Q: Which surface of the target does this antibody Fv cover? The target is an Aminobacterium nucleic acid binding OB-fold protein of the tRNA/helicase type, possibly just one domain.

Target: MIENTVKISGRLHFIEGVQEQISRMGKYVAFSVRQDTPWEDGSIRHDFLLMRAFDSDIKEWLRDKEEGTPVRIEGKIRSSAGSGEMYVQVEKIEKITIC

Starting design: VH: EVQLQESGPSLVKPSQTLSLTCSVTGDSITDDRWSWIRKFPGNKLEYMGYISFDGDTDYHPSLKSRISITRDTSKNQHYLQLSSVTTEDTATYYCANGNGAYWGEGTLVTVSA VL: DIVLTQSPATLSVTPGDSVSLSCRASQSVQDQLHWYQQKSHESPRLLIKYAKRRDSGIPSRFSGSGSGTDFTLSINSVETEDFGMYFCQQSFQEIRTFGGGTKLEIK

A model of the two together, with the target as the first chain:
């Protein structure tokens, strides 16, 4: 049994809107989740975690969401066949409140 | 335009396995999630489960012991198998895509001795 | 399981009337509530997605409202083609659930 599950929260960050892109696995919408983490020196680390959505209900949900919307994502870590770049294959997404 | 069509036997005997095919045209089944839904006599709808674009599945808890959803990407088809059927499985069976924009015409399956 | 309760079970109206159909969820589904129409001998037809967004080709007399647990489908000036069954469906859980339906029938 292979385990591959991630739970990630942060804010939506759209790279090229909700334009579909094509891969060997299928058509997807690429976006990221931004996480801002304060460090002890008072600076803020910005992480942009790459996401891909393949399922039509998730792509449709994203179409009217605004930049910066706080979300929780569940999914799997995958790598791109061409570049080896890692991304989260989104399986579930919902709005949340981030304090 | 995306079109879905269910096919398979309309009559199944109790204890047998119900097997249905959903044929998809106008889109690749690797581009979406695909669901099976059934409508019982009395207009009650039950979501049975889905197969994701990459082949992962999830099923209604009450069906987990006897349901299987599979696919053949070369034929652009996905399949429903429901084992050990009873008369309570008599329903119209539909396939649909992930966001519910596209549904098959539905096929009535009667489970009768 | 998230239970969706639709009311009323049957709604009898004359064409031209405006109506509202209710769907209540047993727990919050945020905006992940959808409305389907099903006429006799037809497949379900998606009307409203994500509580408020009409699907492509759906007449503007159909509108949706609500969030969380209480949702409403409104039909402004019912037409004869609108009679049939209406179902709400949540997609907040991976395994979706449907409401019991509201039958819209001619008075």
């Amino acid at each position: 049994m292979i385990e591959n599950t991630v739970k990630i929260s942060g804010r939506l960050h759209f790279i090229e809107g909700v334009q579909e892109q094509i891969s060997r696995m299928g058509k997807y919408v690429a976006f990221s989740v931004r996480q801002d983490t304060p460090w002890e020196d008072g600076s803020i680390r910005h992480d942009f975690l790459l996401m891909r959505a393949f399922d039509s209900d998730i792509k449709e949900w994203l179409r009217d969401k605004e930049e910066g919307t706080p979300v929780r994502i569940e999914g799997k870590i995958r790598s791109s066949a061409g570049s080896g770049e890692m991304y989260v294959q989104v399986e579930k997404i919902e709005k949340i409140t981030i304090c | 335009e995306v079109q879905l069509q269910e096919s398979g036997p309309s009559l199944v005997k109790p204890s047998q396995t119900l097997s249905l095919t959903c044929s998809v045209t106008g889109d690749s089944i690797t581009d979406d999630r695909w669901s099976w839904i059934r409508k019982f006599p009395g207009n009650k709808l039950e979501y049975m489960g889905y197969i994701s674009f990459d082949g992962d599945t999830d099923y209604h808890p009450s069906l987990k012991s006897r349901i299987s959803i599979t696919r053949d990407t070369s034929k652009n088809q996905h399949y429903l198998q429901l084992s050990s059927v009873t008369t309570e499985d008599t329903a119209t069976y539909y396939c649909a895509n992930g966001n519910g924009a596209y549904w098959g015409e539905g096929t009535l399956v009667t489970v009768s001795a | 399981d998230i239970v969706l309760t639709q009311s009323p079970a049957t709604l009898s109206v004359t064409p031209g009337d405006s109506v509202s159909l209710s769907c209540r969820a047993s727990q919050s589904v945020q905006d992940q509530l959808h409305w389907y129409q099903q006429k006799s001998h037809e497949s379900p037809r998606l009307l409203i997605k994500y509580a408020k967004r009409r699907d492509s080709g759906i007449p503007s007399r159909f509108s949706g409202s609500g969030s969380g647990t209480d949702f409403t489908l409104s039909i402004n000036s019912v037409e004869t083609e609108d009679f049939g069954m209406y179902f709400c469906q949540q997609s907040f859980q991976e395994i979706r659930t449907f409401g019991g339906g509201t039958k819209l029938e001619i008075k």

A: It covers an acid-rich helix from Ser56 to Asp64, including Trp61, plus neighbouring loops and strands around Met25, Asp55, Lys76 and Gln89 to Lys95. Every structure here, and every gain, loss or tie, is a computational estimate rather than a measurement. Numbering is sequential along each chain, with no antibody scheme. Binder residues are marked VH or VL; the rest are the target's.

Q: VL Glu94 only grazes target Glu91 and Lys92. How would VL E94Q change the interaction?

A: It is predicted to strengthen it, and this variant becomes the current lead. The glutamine hydrogen-bonds to the backbone of Glu91. An amide can donate that bond where a carboxylate cannot, and removing a negative charge beside Glu91 probably helps too.

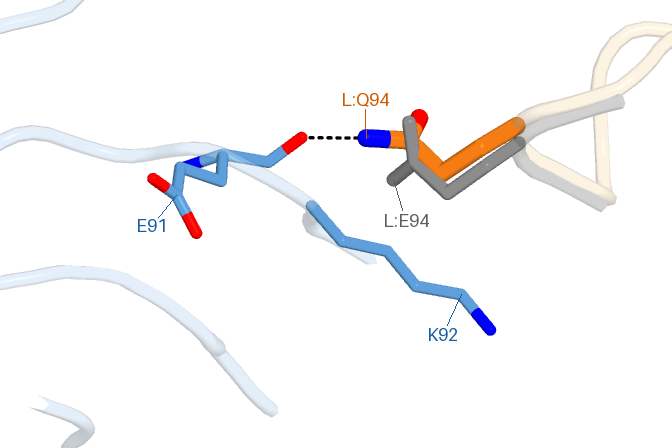
VL E94Q beside target Glu91 and Lys92, with the old side chain gray, the new one orange and target residues blue. Here and below, any dashes link polar atoms that lie close in one sampled model; the text counts only contacts that most of the models share.

Q: VH Asp31 rests against Lys27 and hydrogen-bonds to its backbone. Does VH D31G give the target a stronger partner than the current lead?

A: No, an equivalent one by prediction, so the edit is not kept. Glycine makes little contact, and VH Arg33 loses a salt bridge to Asp57, but VH Asp27 gains one to Lys27. These changes may cancel out.

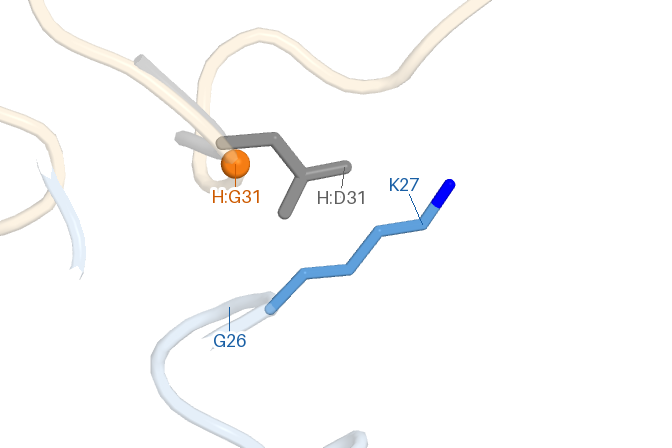
VH D31G with target Gly26 and Lys27.

Q: VL Tyr50 lies against Glu60 and Trp61 and hydrogen-bonds to the Asp57 backbone. Does VL Y50D represent an improvement in binding?

A: Yes, a predicted improvement, and it joins the current lead. Aspartate keeps only the contact with Trp61, so the contacts don't explain the gain. Perhaps a smaller side chain fits more easily against the helix.

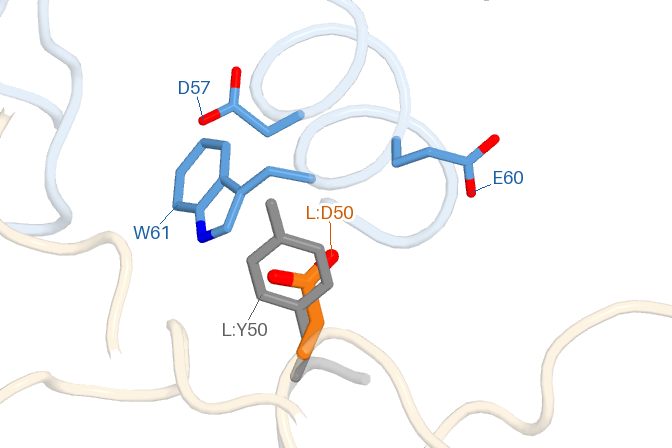
VL Y50D with target Asp57, Glu60 and Trp61.

Q: VH Asp32, near Asp55, hydrogen-bonds to the side chain and backbone of Ser56. VH Phe53 nestles against Met25, Phe54 and Gln89. Evaluate VH D32I+F53M: better binder, worse binder, or equivalent?

A: A far worse binder in the prediction, with no reliable bound arrangement. Isoleucine's side chain cannot hydrogen-bond to Ser56, a plausible cause, though this variant cannot separate the two edits.

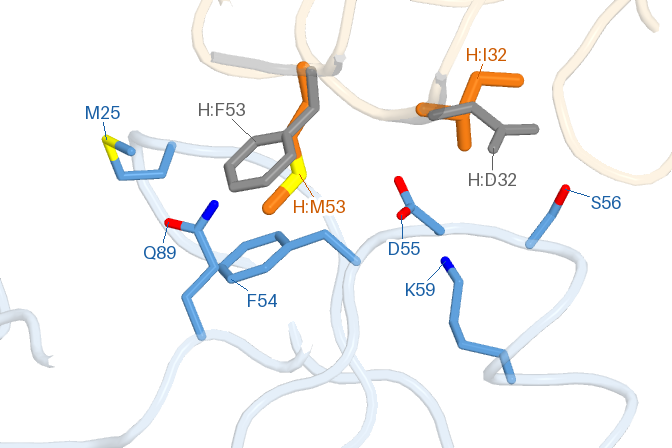
VH D32I+F53M laid onto the earlier design's pose, near target Met25, Phe54, Asp55, Ser56 and Gln89.

Q: Neither VH Asp58 nor VL Ile95 touches the target consistently. How would VH D58E + VL I95L change the interaction?

A: It is expected to weaken it. The new residues make no steady contact either. VL Gln94 loses its bond to Glu91 while VH Arg33 gains a salt bridge to Asp57, suggesting an indirect effect through loop shape.

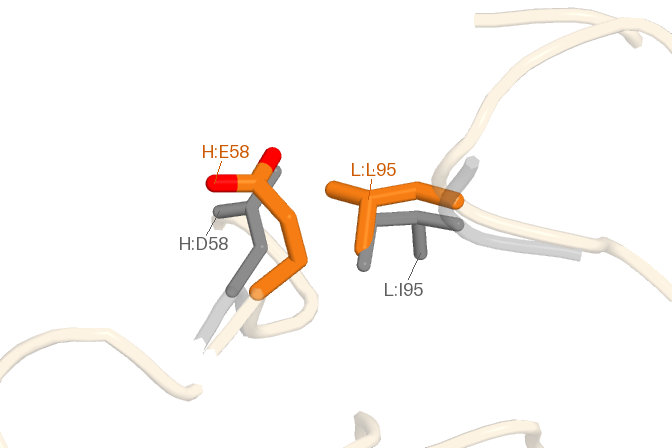
VH D58E + VL I95L, with no target residue close enough to draw.

Q: VH Arg33 forms a salt bridge with Asp55, and VL Gln30 touches Lys95 and bonds to its backbone. Would VH R33Y + VL Q30Y make a stronger partner?

A: No, a much weaker one as modelled, and its placement is uncertain. Losing the charge pair could be responsible, as could the difficulty of fitting either ring.

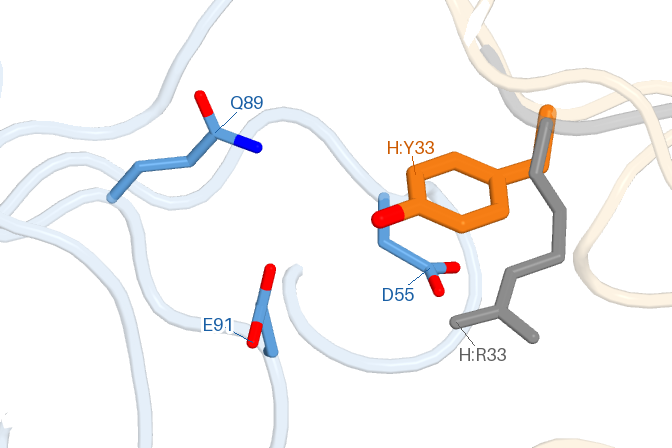
VH R33Y with target Asp55, Gln89 and Glu91.

Q: VH Asn99 sits against Ser56 and Asp57, its backbone hydrogen-bonded to Ser56. Is VH N99R an improvement?

A: No, a large predicted regression. Arginine keeps those contacts and also reaches Glu60, so the contacts offer no clear explanation. It forms no salt bridge despite the nearby acids, and may be too bulky here.

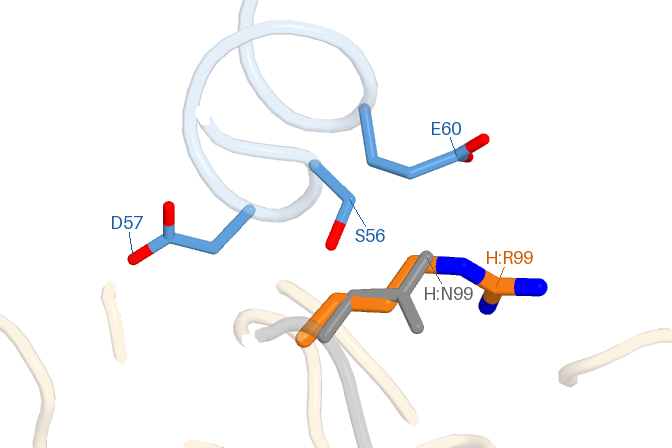
VH N99R with target Ser56, Asp57 and Glu60.

Q: VL Phe92 leans on target Glu94. Evaluate VL F92R: better, worse, or equivalent?

A: A worse binder, by computation, although arginine forms a salt bridge with Glu94. Charged groups must shed water to pair, and the bridge probably fails to make up for the ring's packing.

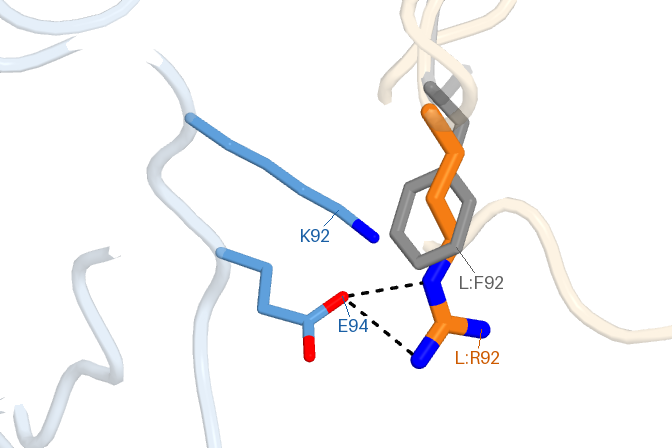
VL F92R with target Lys92 and Glu94.

Q: VL Asp31 hydrogen-bonds to Trp61 and pairs with Lys65. What would VL D31Y do to the interaction?

A: It is predicted to weaken it greatly, leaving no dependable pose. Tyrosine removes the charge that complements Lys65 and adds bulk beside Trp61, and either could be costly.

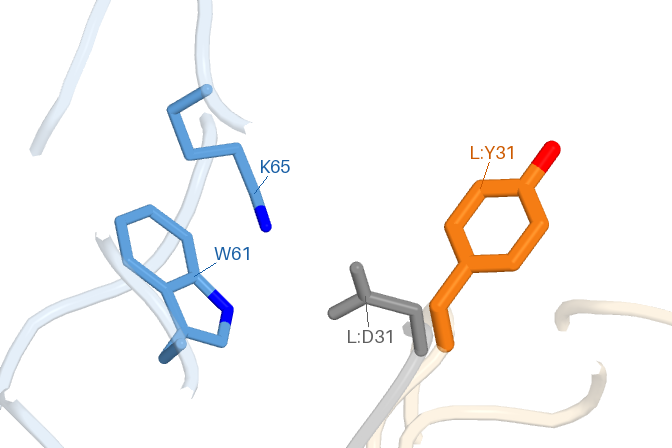
VL D31Y with target Trp61 and Lys65.

Q: VH Asp32 bonds to Ser56 but lies close to the like-charged Asp55. Does VH D32N give the target a stronger partner?

A: No, the prediction is a far weaker one that cannot be placed with confidence. Asparagine is nearly the same size, so the carboxylate itself seems to matter, probably as a hydrogen-bond acceptor for Ser56.

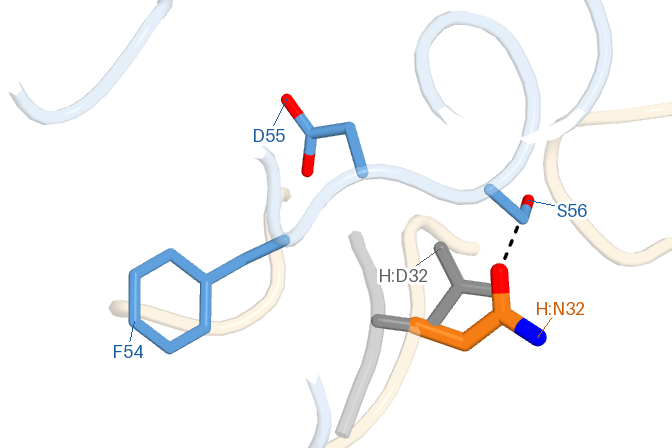
VH D32N with target Phe54, Asp55 and Ser56.

Q: VH D32E lengthens that same Ser56-binding side chain and retains its charge. Does it improve binding?

A: No, it is a computed regression, though milder than with asparagine. Glutamate bonds to the Ser56 side chain but loses the backbone bond and the packing, and VL Gln94 loses its bond to Glu91. Both charge and length appear to count.

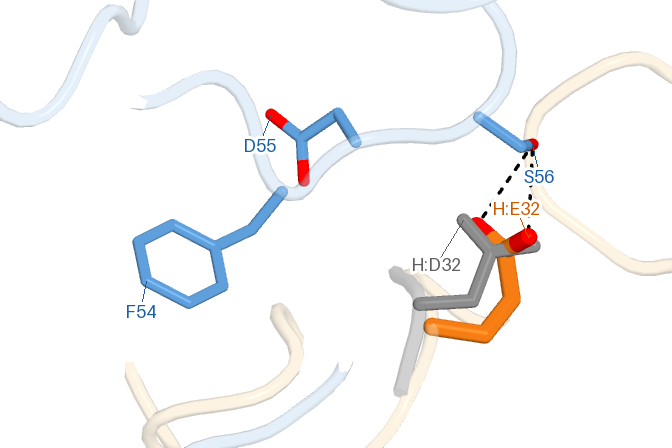
VH D32E with target Phe54, Asp55 and Ser56.

Q: VL Arg53 forms salt bridges with Glu60 and Asp64 and bonds to the Glu60 backbone, while VL Arg96 pairs with Asp57. Evaluate VL R53N+R96Y: better, worse, or equivalent?

A: A far worse binder as predicted. Asparagine manages a hydrogen bond to Asp64, and tyrosine scarcely reaches Asp57. Removing positive charges from along the acidic helix is the likely cost, even though VH Arg33 picks up Asp57. Each edit's share is unknown.

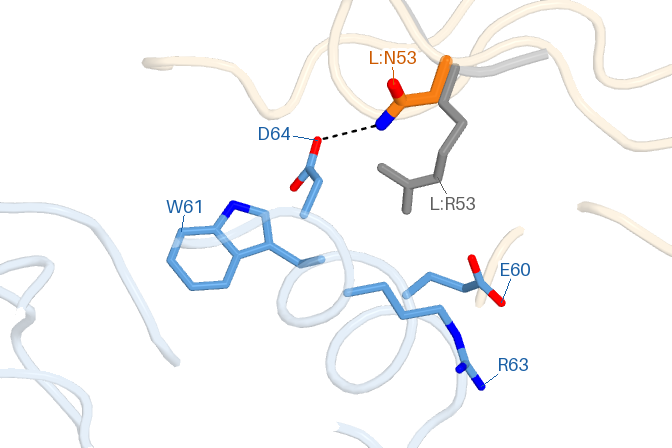
VL R53N with target Glu60, Trp61, Arg63 and Asp64.

Q: VH Thr30 brushes Met25 and Gly26, and VH Arg33 pairs with Asp55. How would VH T30A+R33S change the interaction?

A: It is expected to weaken it sharply, and no trustworthy pose emerges. Both variants that replace VH Arg33 fare badly, which points to its salt bridge, but each also carries another edit.

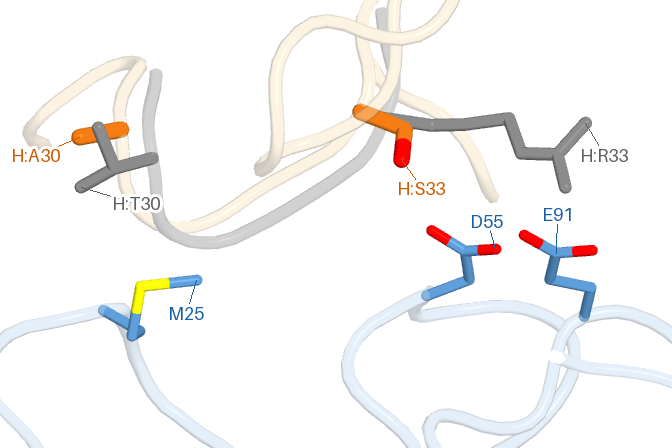
VH T30A+R33S laid onto the earlier design's pose, near target Met25, Asp55 and Glu91.

Q: VH Asp31 contacts Lys27, and VH Phe53 touches Met25, Phe54 and Gln89. Does VH D31S+F53H offer a stronger partner than the current lead?

A: Yes, a stronger one by prediction, and both edits carry forward. Serine preserves the Lys27 contacts. Histidine gives up Met25, stays against Phe54 and Gln89, and adds a hydrogen bond to Gln89. Elsewhere, VH Asp27 pairs with Lys27 and VL Arg96 with Asp55, while VL Gln94 loses its bond. A polar ring may suit Gln89, but neither edit can be credited alone.

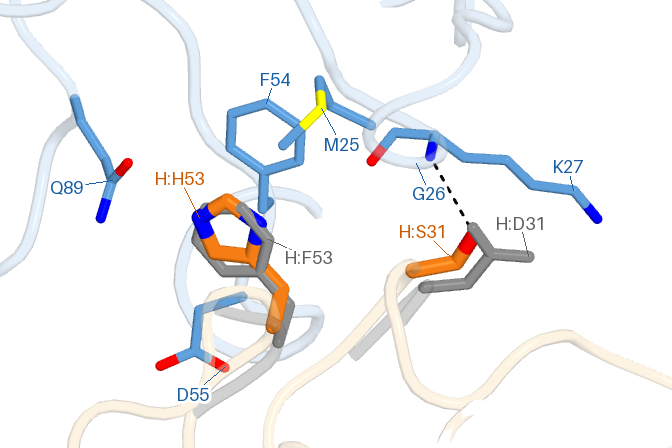
VH D31S+F53H with target Met25, Lys27, Phe54 and Gln89.

Q: VL Asp50 rests on Trp61. Does restoring tyrosine with VL D50Y represent an improvement?

A: No, a modelled regression. Tyrosine regains Glu60 and the Asp57 backbone bond, while VL Arg96 loses its bridge to Asp55. The smaller residue is again preferred, perhaps because the ring interferes with how neighbouring loops settle.

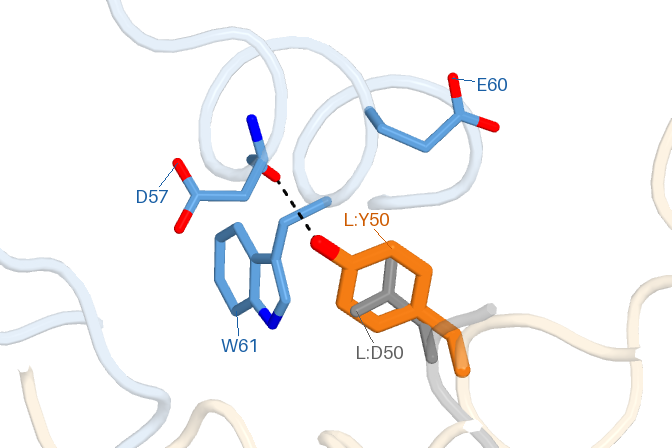
VL D50Y with target Asp57, Glu60 and Trp61.

Q: With VL Asp50 on Trp61 and VL Arg53 spanning Glu60 and Asp64, evaluate VL D50Y+R53K: better, worse, or equivalent?

A: A worse binder in the prediction. Tyrosine makes its former contacts, lysine pairs only with Asp64, and VL Arg96 again loses Asp55. Since VL D50Y alone is also worse, lysine evidently offers no rescue, but its own cost is unclear.

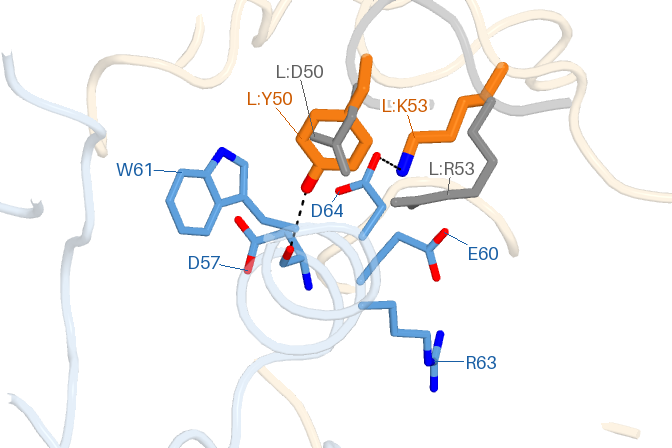
VL D50Y+R53K with target Asp57, Glu60, Trp61 and Asp64.

Q: VH Thr30 skims Met25 through Lys27 and Phe54, and VL Ser91 just reaches Asp57. How would VH T30I + VL S91H change the interaction?

A: It is predicted to strengthen it, and both edits enter the current lead. Isoleucine settles against Met25 and Gly26, histidine settles against Asp57, and VL His34 gains a hydrogen bond to Asp57. The larger side chains plausibly fill gaps, although their contributions cannot be separated.

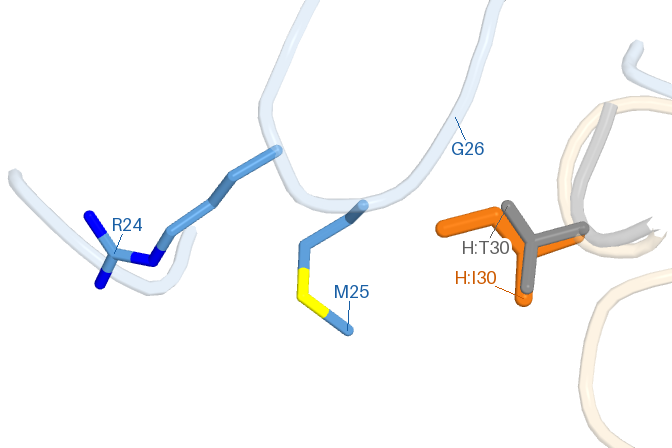
VH T30I with target Arg24, Met25 and Gly26.

Q: VL Gln32 lies against Trp61 and hydrogen-bonds to the Ile93 backbone. Would VL Q32I make a stronger partner?

A: No, a far weaker one by computation. Isoleucine still touches Trp61 but cannot bond to Ile93. Among other shifts, VL Asp31 loses its bond to Trp61 and VL Gln30 its contact with Glu94. The glutamine probably helps hold this loop in position.

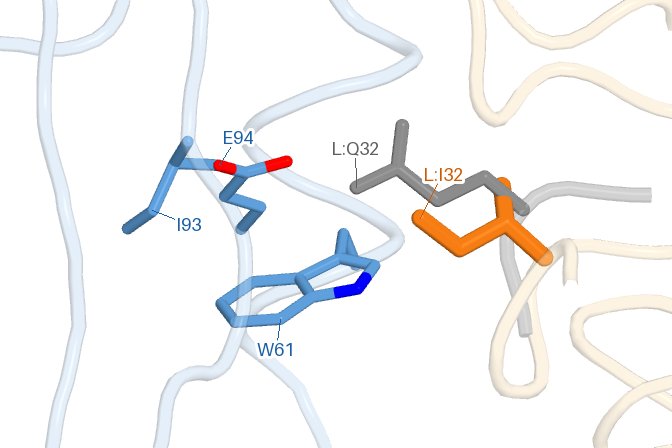
VL Q32I with target Trp61, Ile93 and Glu94.

Q: Which design comes out best overall?

A: The one combining VH T30I+D31S+F53H with VL Y50D+S91H+E94Q. It is predicted to bind far better than the starting design, with a confidently modelled interface.

Final design: VH: EVQLQESGPSLVKPSQTLSLTCSVTGDSIISDRWSWIRKFPGNKLEYMGYISHDGDTDYHPSLKSRISITRDTSKNQHYLQLSSVTTEDTATYYCANGNGAYWGEGTLVTVSA VL: DIVLTQSPATLSVTPGDSVSLSCRASQSVQDQLHWYQQKSHESPRLLIKDAKRRDSGIPSRFSGSGSGTDFTLSINSVETEDFGMYFCQQHFQQIRTFGGGTKLEIK

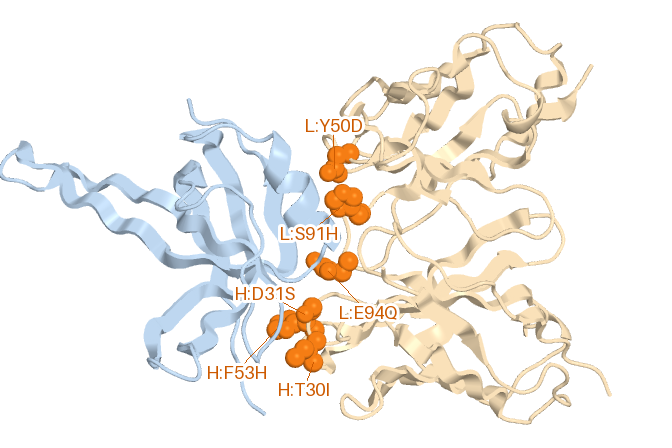
The whole final complex, with the target pale blue, the binder pale orange and side chains that differ from the start as orange spheres.

Q: What does this target want from a binder?

A: The predictions favor short acids at VH 32, for Ser56, and at VL 31, for Trp61 and Lys65. They favor amides at VL 32 and VL 94 to hydrogen-bond to the strand backbone, and a compact asparagine at VH 99. Arginines at VH 33, VL 53 and VL 96 complement the acidic stretch from Asp55 to Asp64, though the evidence for them comes from paired edits.

Around that core, they prefer phenylalanine to arginine at VL 92 and aspartate to tyrosine at VL 50. VH Ser31 with VH His53, and VH Ile30 with VL His91, are favored as pairs. They argue against altering the charge or length of VH Asp32, replacing the hydrogen-bonding side chains at VL 31 and VL 32 with more hydrophobic ones, and adding arginine merely because an acid is nearby.